Mutations in a nanobody directed at a Bacillus cereus group response regulator

A phenylalanine on a helix, flanked by a nearby loop proline, marked the site addressed by the starting nanobody. The target was a response regulator from the Bacillus cereus group, and the sequence used may represent only one domain of it.

Target sequence: MQKVVLGMKYEPFYKFFLDHFQGDFDICETNINKFEDVNTYVSQYKPEVLIFAEQFLEFEDEDNKDEKIIELIKSLSKNIRVCYMCIRNIDDPFFDQLKELGITDIFYTPEIDMNRIKQQLKKRANKDNVVFYGTTEPIK

Starting nanobody sequence: QVQLQESGGGLVQPGGSLRLSCAASGTTLSRYLIGWYRQAPGKERELVASIISPDYTDYAESVEGRFTISRDNVKNTLYLQMNSLKPEDTAMYYCRDYVIESWGQGTQVTVSS

Backbone model:
């Protein structure tokens, strides 16, 4: 089973992911509240997957959130697959930066579908695996 | 721009009941990733109950069995039914919508003999 670190607040998300993913993934128990805690647990557990959700974290520097996220992703081992969950608008230019870093697993959190996320993460990461859907915006 | 508004708080005796409501103005309140928090004076805000997904609702241990979170999709309203109230439940209660990234202004619940 792949080892997963959850880059999101412990409550209520750890138990939620554990209950849905147990049997398929090894969800590391982390006590995260702030964005700045994420790298500590990634370094400790050395996971195969980081599931990261910015909207479920507290940032010390909200004005530089995008830059801090990019710095984190650049600091990660190339072997770590990043699954990015967000509530951003589909045309947010931040996605271009993520694509340049090779992030292929992008989910729109408001319509969270745990089975879809599990099936996506069971496939090899590549540019054809990008999953991005908005509540109102069709993908062309 | 988006405003969440809580209502239904008040003064109640121990053992009593209240139902809190939360509505959104200017948008639809989210169906999931939504919940209730509370903050007593001098304490940190804590999770009370949340609806994370269609089949996943979470409660703080201190309120489990006494409180019920629910949503009315027609009325676009989130509820918290609070039964068997205790003095320890006295706090300002807030709704939180993680999709809208908004907090309400809160409604005071006071449980006193």
């Amino acid at each position: 089973m792949q080892k997963v670190v959850l880059g999101m607040k412990y409550e209520p998300f750890y138990k939620f992911f554990l209950d849905h993913f147990q049997g398929d993934f090894d969800i590391c128990e982390t006590n995260i509240n702030k964005f700045e805690d994420v790298n500590t647990y990634v370094s400790q557990y050395k996971p195969e997957v980081l599931i990261f959700a910015e909207q479920f974290l507290e940032f010390e520097d909200e004005d530089n959130k995008d830059e801090k996220i990019i710095e984190l992703i650049k600091s990660l081992s190339k072997n770590i697959r990043v699954c990015y969950m967000c509530i951003r608008n589909i045309d947010d230019p931040f996605f271009d930066q993520l694509k340049e870093l090779g992030i292929t697993d992008i989910f729109y959190t408001p319509e969270i579908d745990m089975n879809r996320i599990k099936q996506q993460l069971k496939k090899r990461a590549n540019k054809d695996n990008v999953v991005f859907y908005g509540t109102t915006e069709p993908i062309k | 721009q988006v405003q969440l508004q809580e209502s239904g708080g008040g003064l109640v005796q121990p053992g009593g009941s209240l139902r809190l409501s939360c509505a959104a103005s200017g948008t639809t309140l989210s169906r999931y990733l939504i919940g209730w928090y509370r903050q007593a004076p001098g304490k940190e805000r804590e999770l009370v109950a949340s609806i994370i997904s269609p089949d996943y609702t979470d409660y703080a241990e201190s309120v489990e069995g006494r409180f019920t979170i629910s949503r009315d999709n027609v009325k676009n309203t989130l509820y918290l039914q609070m039964n068997s109230l205790k003095p320890e439940d006295t706090a300002m209660y807030y709704c939180r919508d993680y999709v809208i990234e908004s907090w309400g202004q809160g409604t005071q619940v006071t449980v006193s003999s």

All structures and binding effects described here were predicted by computation, and none was measured. Residues were numbered sequentially along each chain, without an antibody numbering scheme.

At the start, the binder's CDR2 lay against target P12, F16, D19 and H20, and its framework residue L47 also met target P12. CDR1 reached target F56 and T109, while CDR3 reached target F56, I87 and P110. Each trial was made from, and compared with, the best design up to that point, called the parent.

1. I52W enlarged a CDR2 isoleucine that rested against target P12 and F16. The mutation was strongly disfavored by the calculation, and the parent was kept. No reliable binding pose emerged, possibly because the indole ring was too bulky for the space beside these target residues.

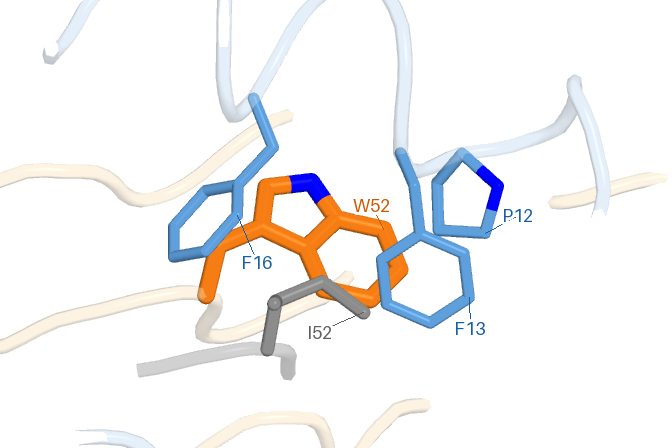
Binder mutation I52W is shown with target P12, F13 and F16, with the old side chain in gray, the new one in orange and target residues in blue. Here and below, any dashes link polar atoms that lie close in one sampled model; some don't hold up in repeat predictions, and the text doesn't count them.

2. D55E lengthened a CDR2 aspartate that only grazed target H20. By the model, the variant was less likely to bind, and it was dropped. It could not be placed on the target with confidence. The charge was unchanged and the original contact marginal, so the contacts did not explain the loss.

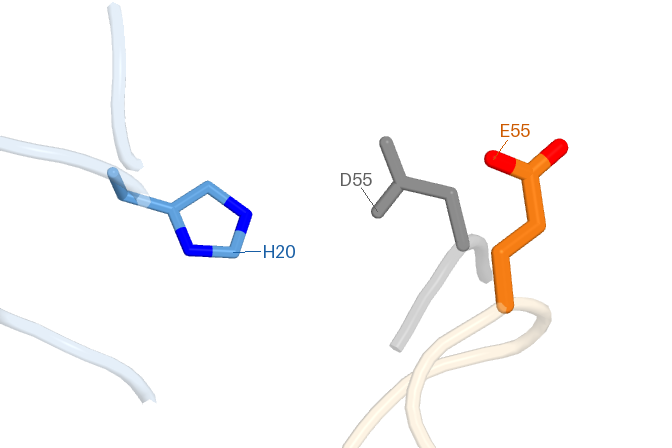
Binder mutation D55E is shown with target H20.

3. V99T introduced a hydroxyl at a CDR3 valine that lay against target P110. The calculation rated the two designs about equally, and valine was retained. Threonine still met target P110. Binder L33 gained contact with target I112, and binder E101 left target I87 for a salt bridge with target K65. The similar branched shapes of valine and threonine probably made the exchange tolerable.

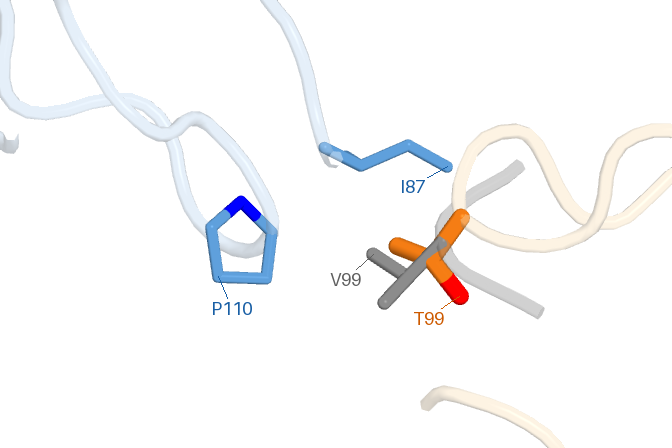
Binder mutation V99T is shown with target I87 and P110.

4. S50D put a carboxylate in place of a CDR2 serine that lightly touched target P12. The calculation disfavored it, so serine stayed. No dependable pose was found. A charge so close to the nonpolar proline ring may have shed water without gaining a partner.

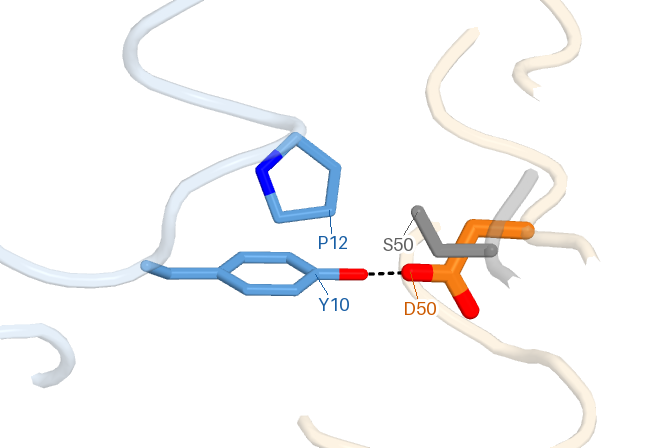
Binder mutation S50D is shown with target Y10 and P12.

5. E101R reversed the charge of a CDR3 glutamate that leaned on target I87. This variant was more likely to bind, by the model, and became the parent. The arginine formed a salt bridge with target E62, hydrogen-bonded to the backbone of target E54, Q55 and L57, and packed against target Q55 and F59. Elsewhere, binder Y37 gained a hydrogen bond to the backbone of target E11, binder Y98 traded packing on target F56 for a hydrogen bond to target E58, and binder V99 moved from target P110 to I87. A long, positive hydrogen-bond donor apparently suited this acidic loop well enough to offset the like charge of nearby target K65.

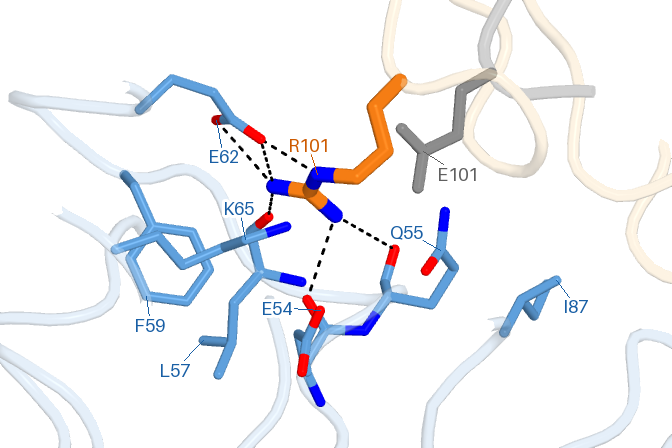
Binder mutation E101R is shown with target E54, Q55, L57, F59, E62, K65 and I87.

6. Y56A/R101N altered a CDR2 tyrosine that lay on target F16, together with the CDR3 arginine that engaged target E62 and the neighboring backbone. The pair was heavily disfavored by the calculation and was discarded. No convincing pose remained. Loss of aromatic packing and loss of the salt bridge could both have contributed, but this trial could not separate them.

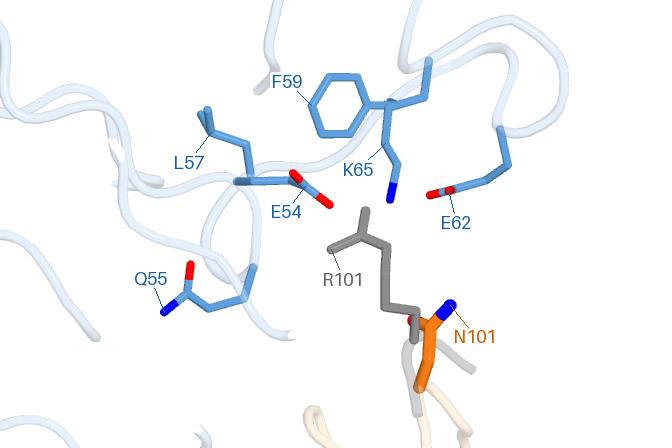
Binder mutation R101N is shown with target E54, Q55, L57, F59, E62 and K65.

7. Y56P replaced only the CDR2 tyrosine on target F16. Binding became less likely, by the model, and the parent stood. Proline made no lasting contact with the target, and binder R101 lost its hydrogen bond to the backbone of target E54. The missing aromatic ring was a plausible cause, although proline may also have strained the loop.

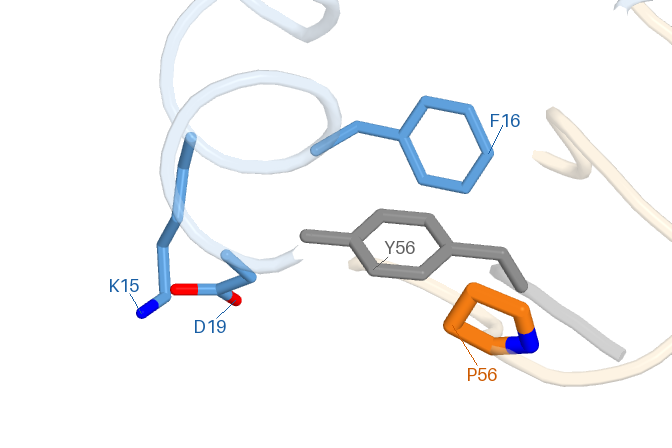
Binder mutation Y56P is shown with target K15, F16 and D19.

8. L33Y placed an aromatic ring at a CDR1 leucine that touched target F56. The calculation favored the mutation, and it was carried forward. Tyrosine kept the contact with target F56, extended to target I112 and hydrogen-bonded to the backbone of target P110, although binder W103 lost contact with target E58. The ring probably filled this nonpolar patch more completely while its hydroxyl satisfied a backbone group.

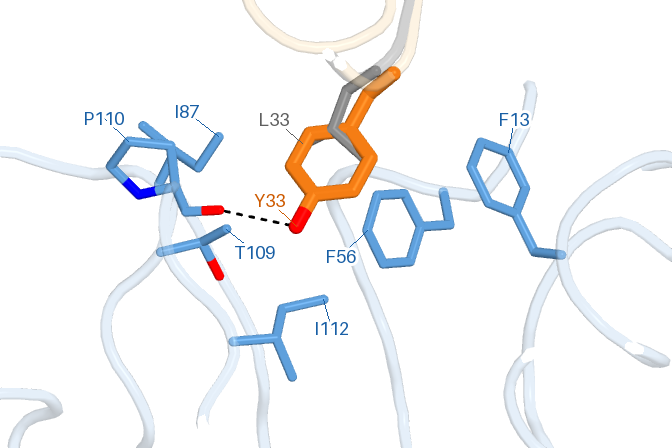
Binder mutation L33Y is shown with target F13, F56, I87, T109, P110 and I112.

9. Y98E changed a CDR3 tyrosine that hydrogen-bonded to target K9 and E58 and rested on target F13. The model made this variant far less likely to bind, and tyrosine was kept. The pose shifted, leaving the glutamate against target Y10 and F56. Binder Y33 picked up target Y10 and T109, and binder S50 hydrogen-bonded to target Y10. However, binder Y37 and L47 lost their contacts with target E11, and the salt bridge from binder R96 to target E58 broke. Removing the ring and bringing a negative charge near target E58 probably displaced the binder.

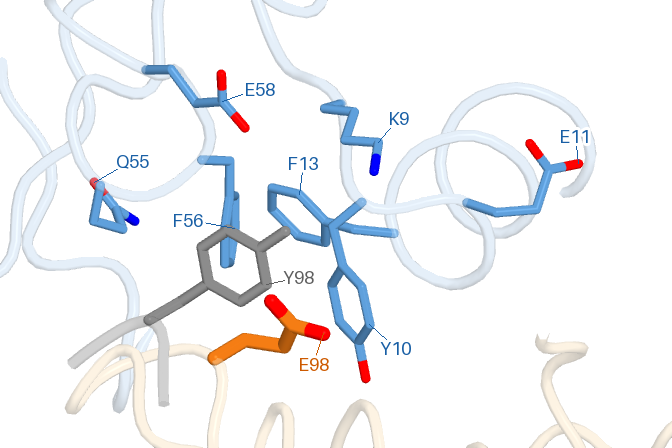
Binder mutation Y98E is shown with target K9, Y10, E11, F13, Q55, F56 and E58.

10. S53R/D58V changed a serine that touched target F16 and an aspartate that skimmed target P12, both in CDR2. The combination was favored by the calculation and became the parent. Binder R53 lay on target F16 and hydrogen-bonded to the backbone of target I112, while binder V58 packed against target P12. Binder Y33 also reached target I87, binder Y37 hydrogen-bonded to target K9, and binder W103 regained target E58. The arginine's reach and the valine's nonpolar surface were both plausible contributors, but neither was tested alone.

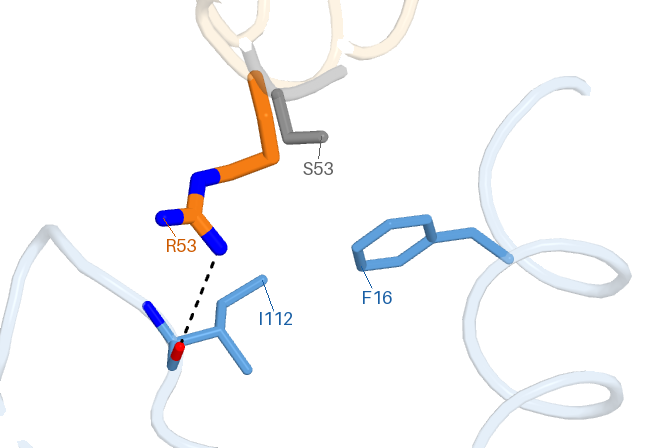
Binder mutation S53R is shown with target F16 and I112.

11. Y33H substituted the CDR1 tyrosine, which by then contacted target F56, I87, I112 and I139 and hydrogen-bonded to the backbone of target P110. The calculation disfavored it by a wide margin, leaving the parent in place. No trustworthy pose was obtained. The smaller, more polar histidine presumably could neither cover the patch nor reach the same backbone group.

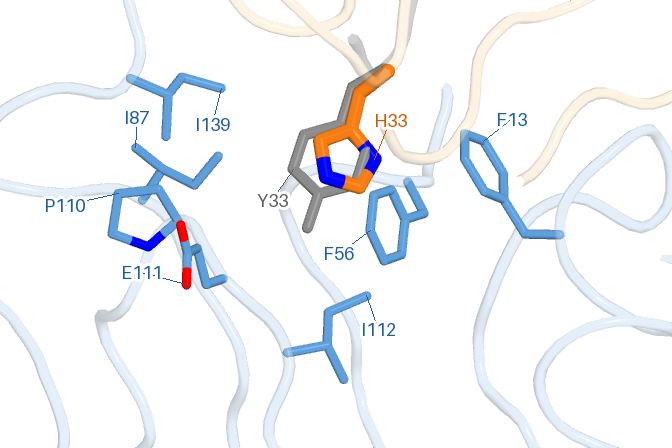
Binder mutation Y33H is shown with target F13, F56, I87, P110, E111, I112 and I139, with the variant laid onto the parent's pose.

12. R31F exchanged a CDR1 arginine that only brushed target I139. By the model, the result was much less likely to bind, and arginine was retained. The binder adopted a different pose, in which phenylalanine had no consistent target contact. The arginine's faint contact did not account for so large an effect.

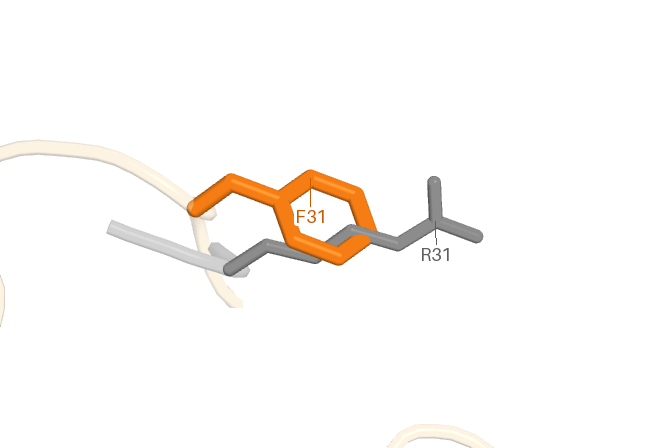
Binder mutation R31F is shown with the parent laid onto the new pose and no target residue close enough to be drawn.

13. Y33L restored the starting leucine where the CDR1 tyrosine met target F56, I87, I112, I139 and the backbone of target P110. The reversion was disfavored by the calculation and was not kept. Leucine touched only target F56, and binder Y98 lost its hydrogen bond to target K9. Together with the histidine result, this suggested that the position benefited from tyrosine's combination of a large ring and a terminal hydroxyl.

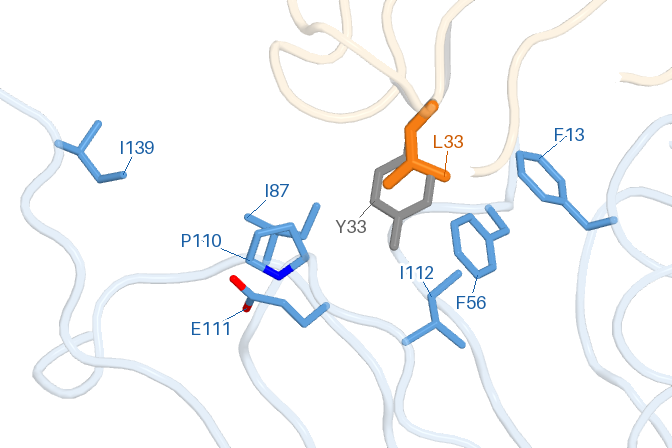
Binder mutation Y33L is shown with target F13, F56, I87, P110, E111, I112 and I139.

14. I52V shortened the CDR2 isoleucine, which at this stage sat against target P12, F13 and F16. The model rated the variant more likely to bind, and it replaced the parent. Valine preserved those contacts, and neighboring binder R53 gained a salt bridge with target E111. Given the result with tryptophan, space here was probably limited, and a smaller side chain may have let the loop settle more favorably.

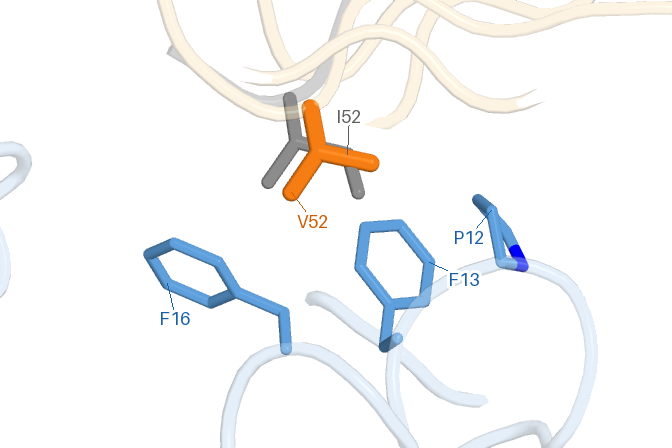
Binder mutation I52V is shown with target P12, F13 and F16.

15. R96Y replaced a CDR3 arginine that formed a salt bridge with target E58. The mutation was disfavored by the calculation and set aside. Tyrosine found no stable partner on the target. Binder Y98 also lost its hydrogen bonds to target K9 and E58, and binder Y37 no longer packed against target K9. The salt bridge therefore seemed to support the surrounding polar network.

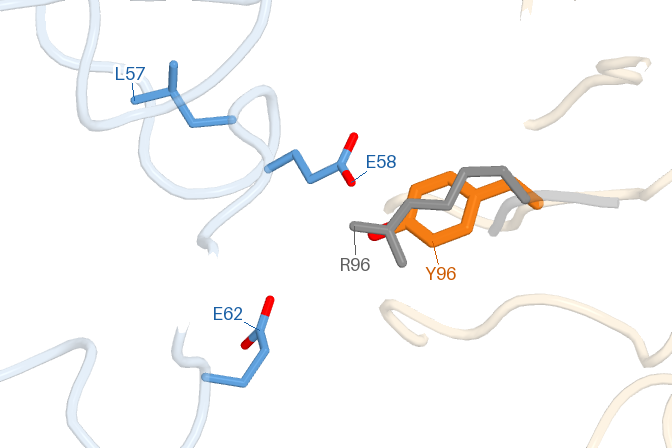
Binder mutation R96Y is shown with target L57, E58 and E62.

16. T57I changed a CDR2 threonine that had no persistent contact with the target. Binding was about as likely as before, by the model, and the parent was retained. Isoleucine did not engage the target either, consistent with a position outside the interface.

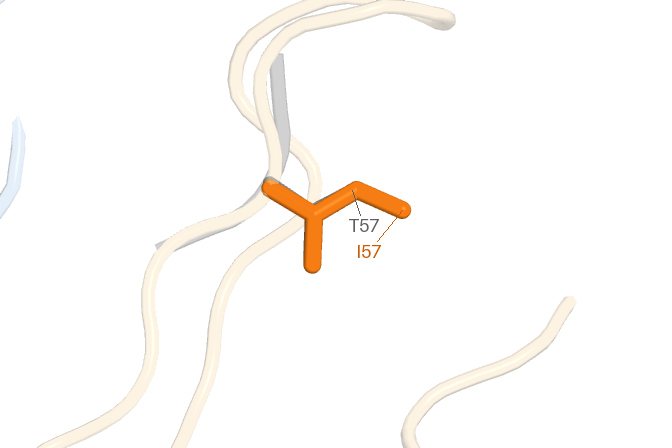
Binder mutation T57I is shown with no target residue close enough to be drawn.

The best design overall came from trial 14 and carried L33Y/I52V/S53R/D58V/E101R. It was strongly favored over the starting nanobody by the calculation, and its interface was predicted with confidence.

Final nanobody sequence: QVQLQESGGGLVQPGGSLRLSCAASGTTLSRYYIGWYRQAPGKERELVASIVRPDYTVYAESVEGRFTISRDNVKNTLYLQMNSLKPEDTAMYYCRDYVIRSWGQGTQVTVSS

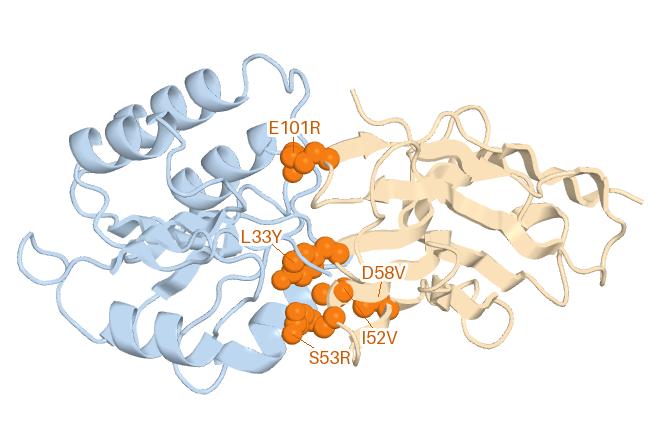
The whole final complex is shown with the target in pale blue, the binder in pale orange and the side chains that differ from the start as orange spheres.

Taken together, the predictions favored a binder that covered the target's nonpolar patches and brought positive charge to its acidic loop. Against target P12, F13 and F16, they favored a small branched side chain at binder position 52 and retention of the aromatic Y56. Binder R53 and V58, supported only as a pair, extended this surface, with the arginine also reaching target E111. At binder position 33, tyrosine was preferred to leucine and histidine, spanning target F56, I112 and I139 while bonding to the backbone of target P110. Along the acidic loop, the preferred binder residues were R101 for target E62 and the nearby backbone, R96 for target E58, and Y98 between target K9 and E58.

The changes to avoid in the binder, by these predictions, were a bulky ring at position 52, acidic side chains at 50, 98 or 101, proline at 56, and loss of the arginine at 96. V99T and T57I made little difference. D55E and R31F were disfavored even though the original residues scarcely met the target, so sparse contact did not mean that a position was free to change.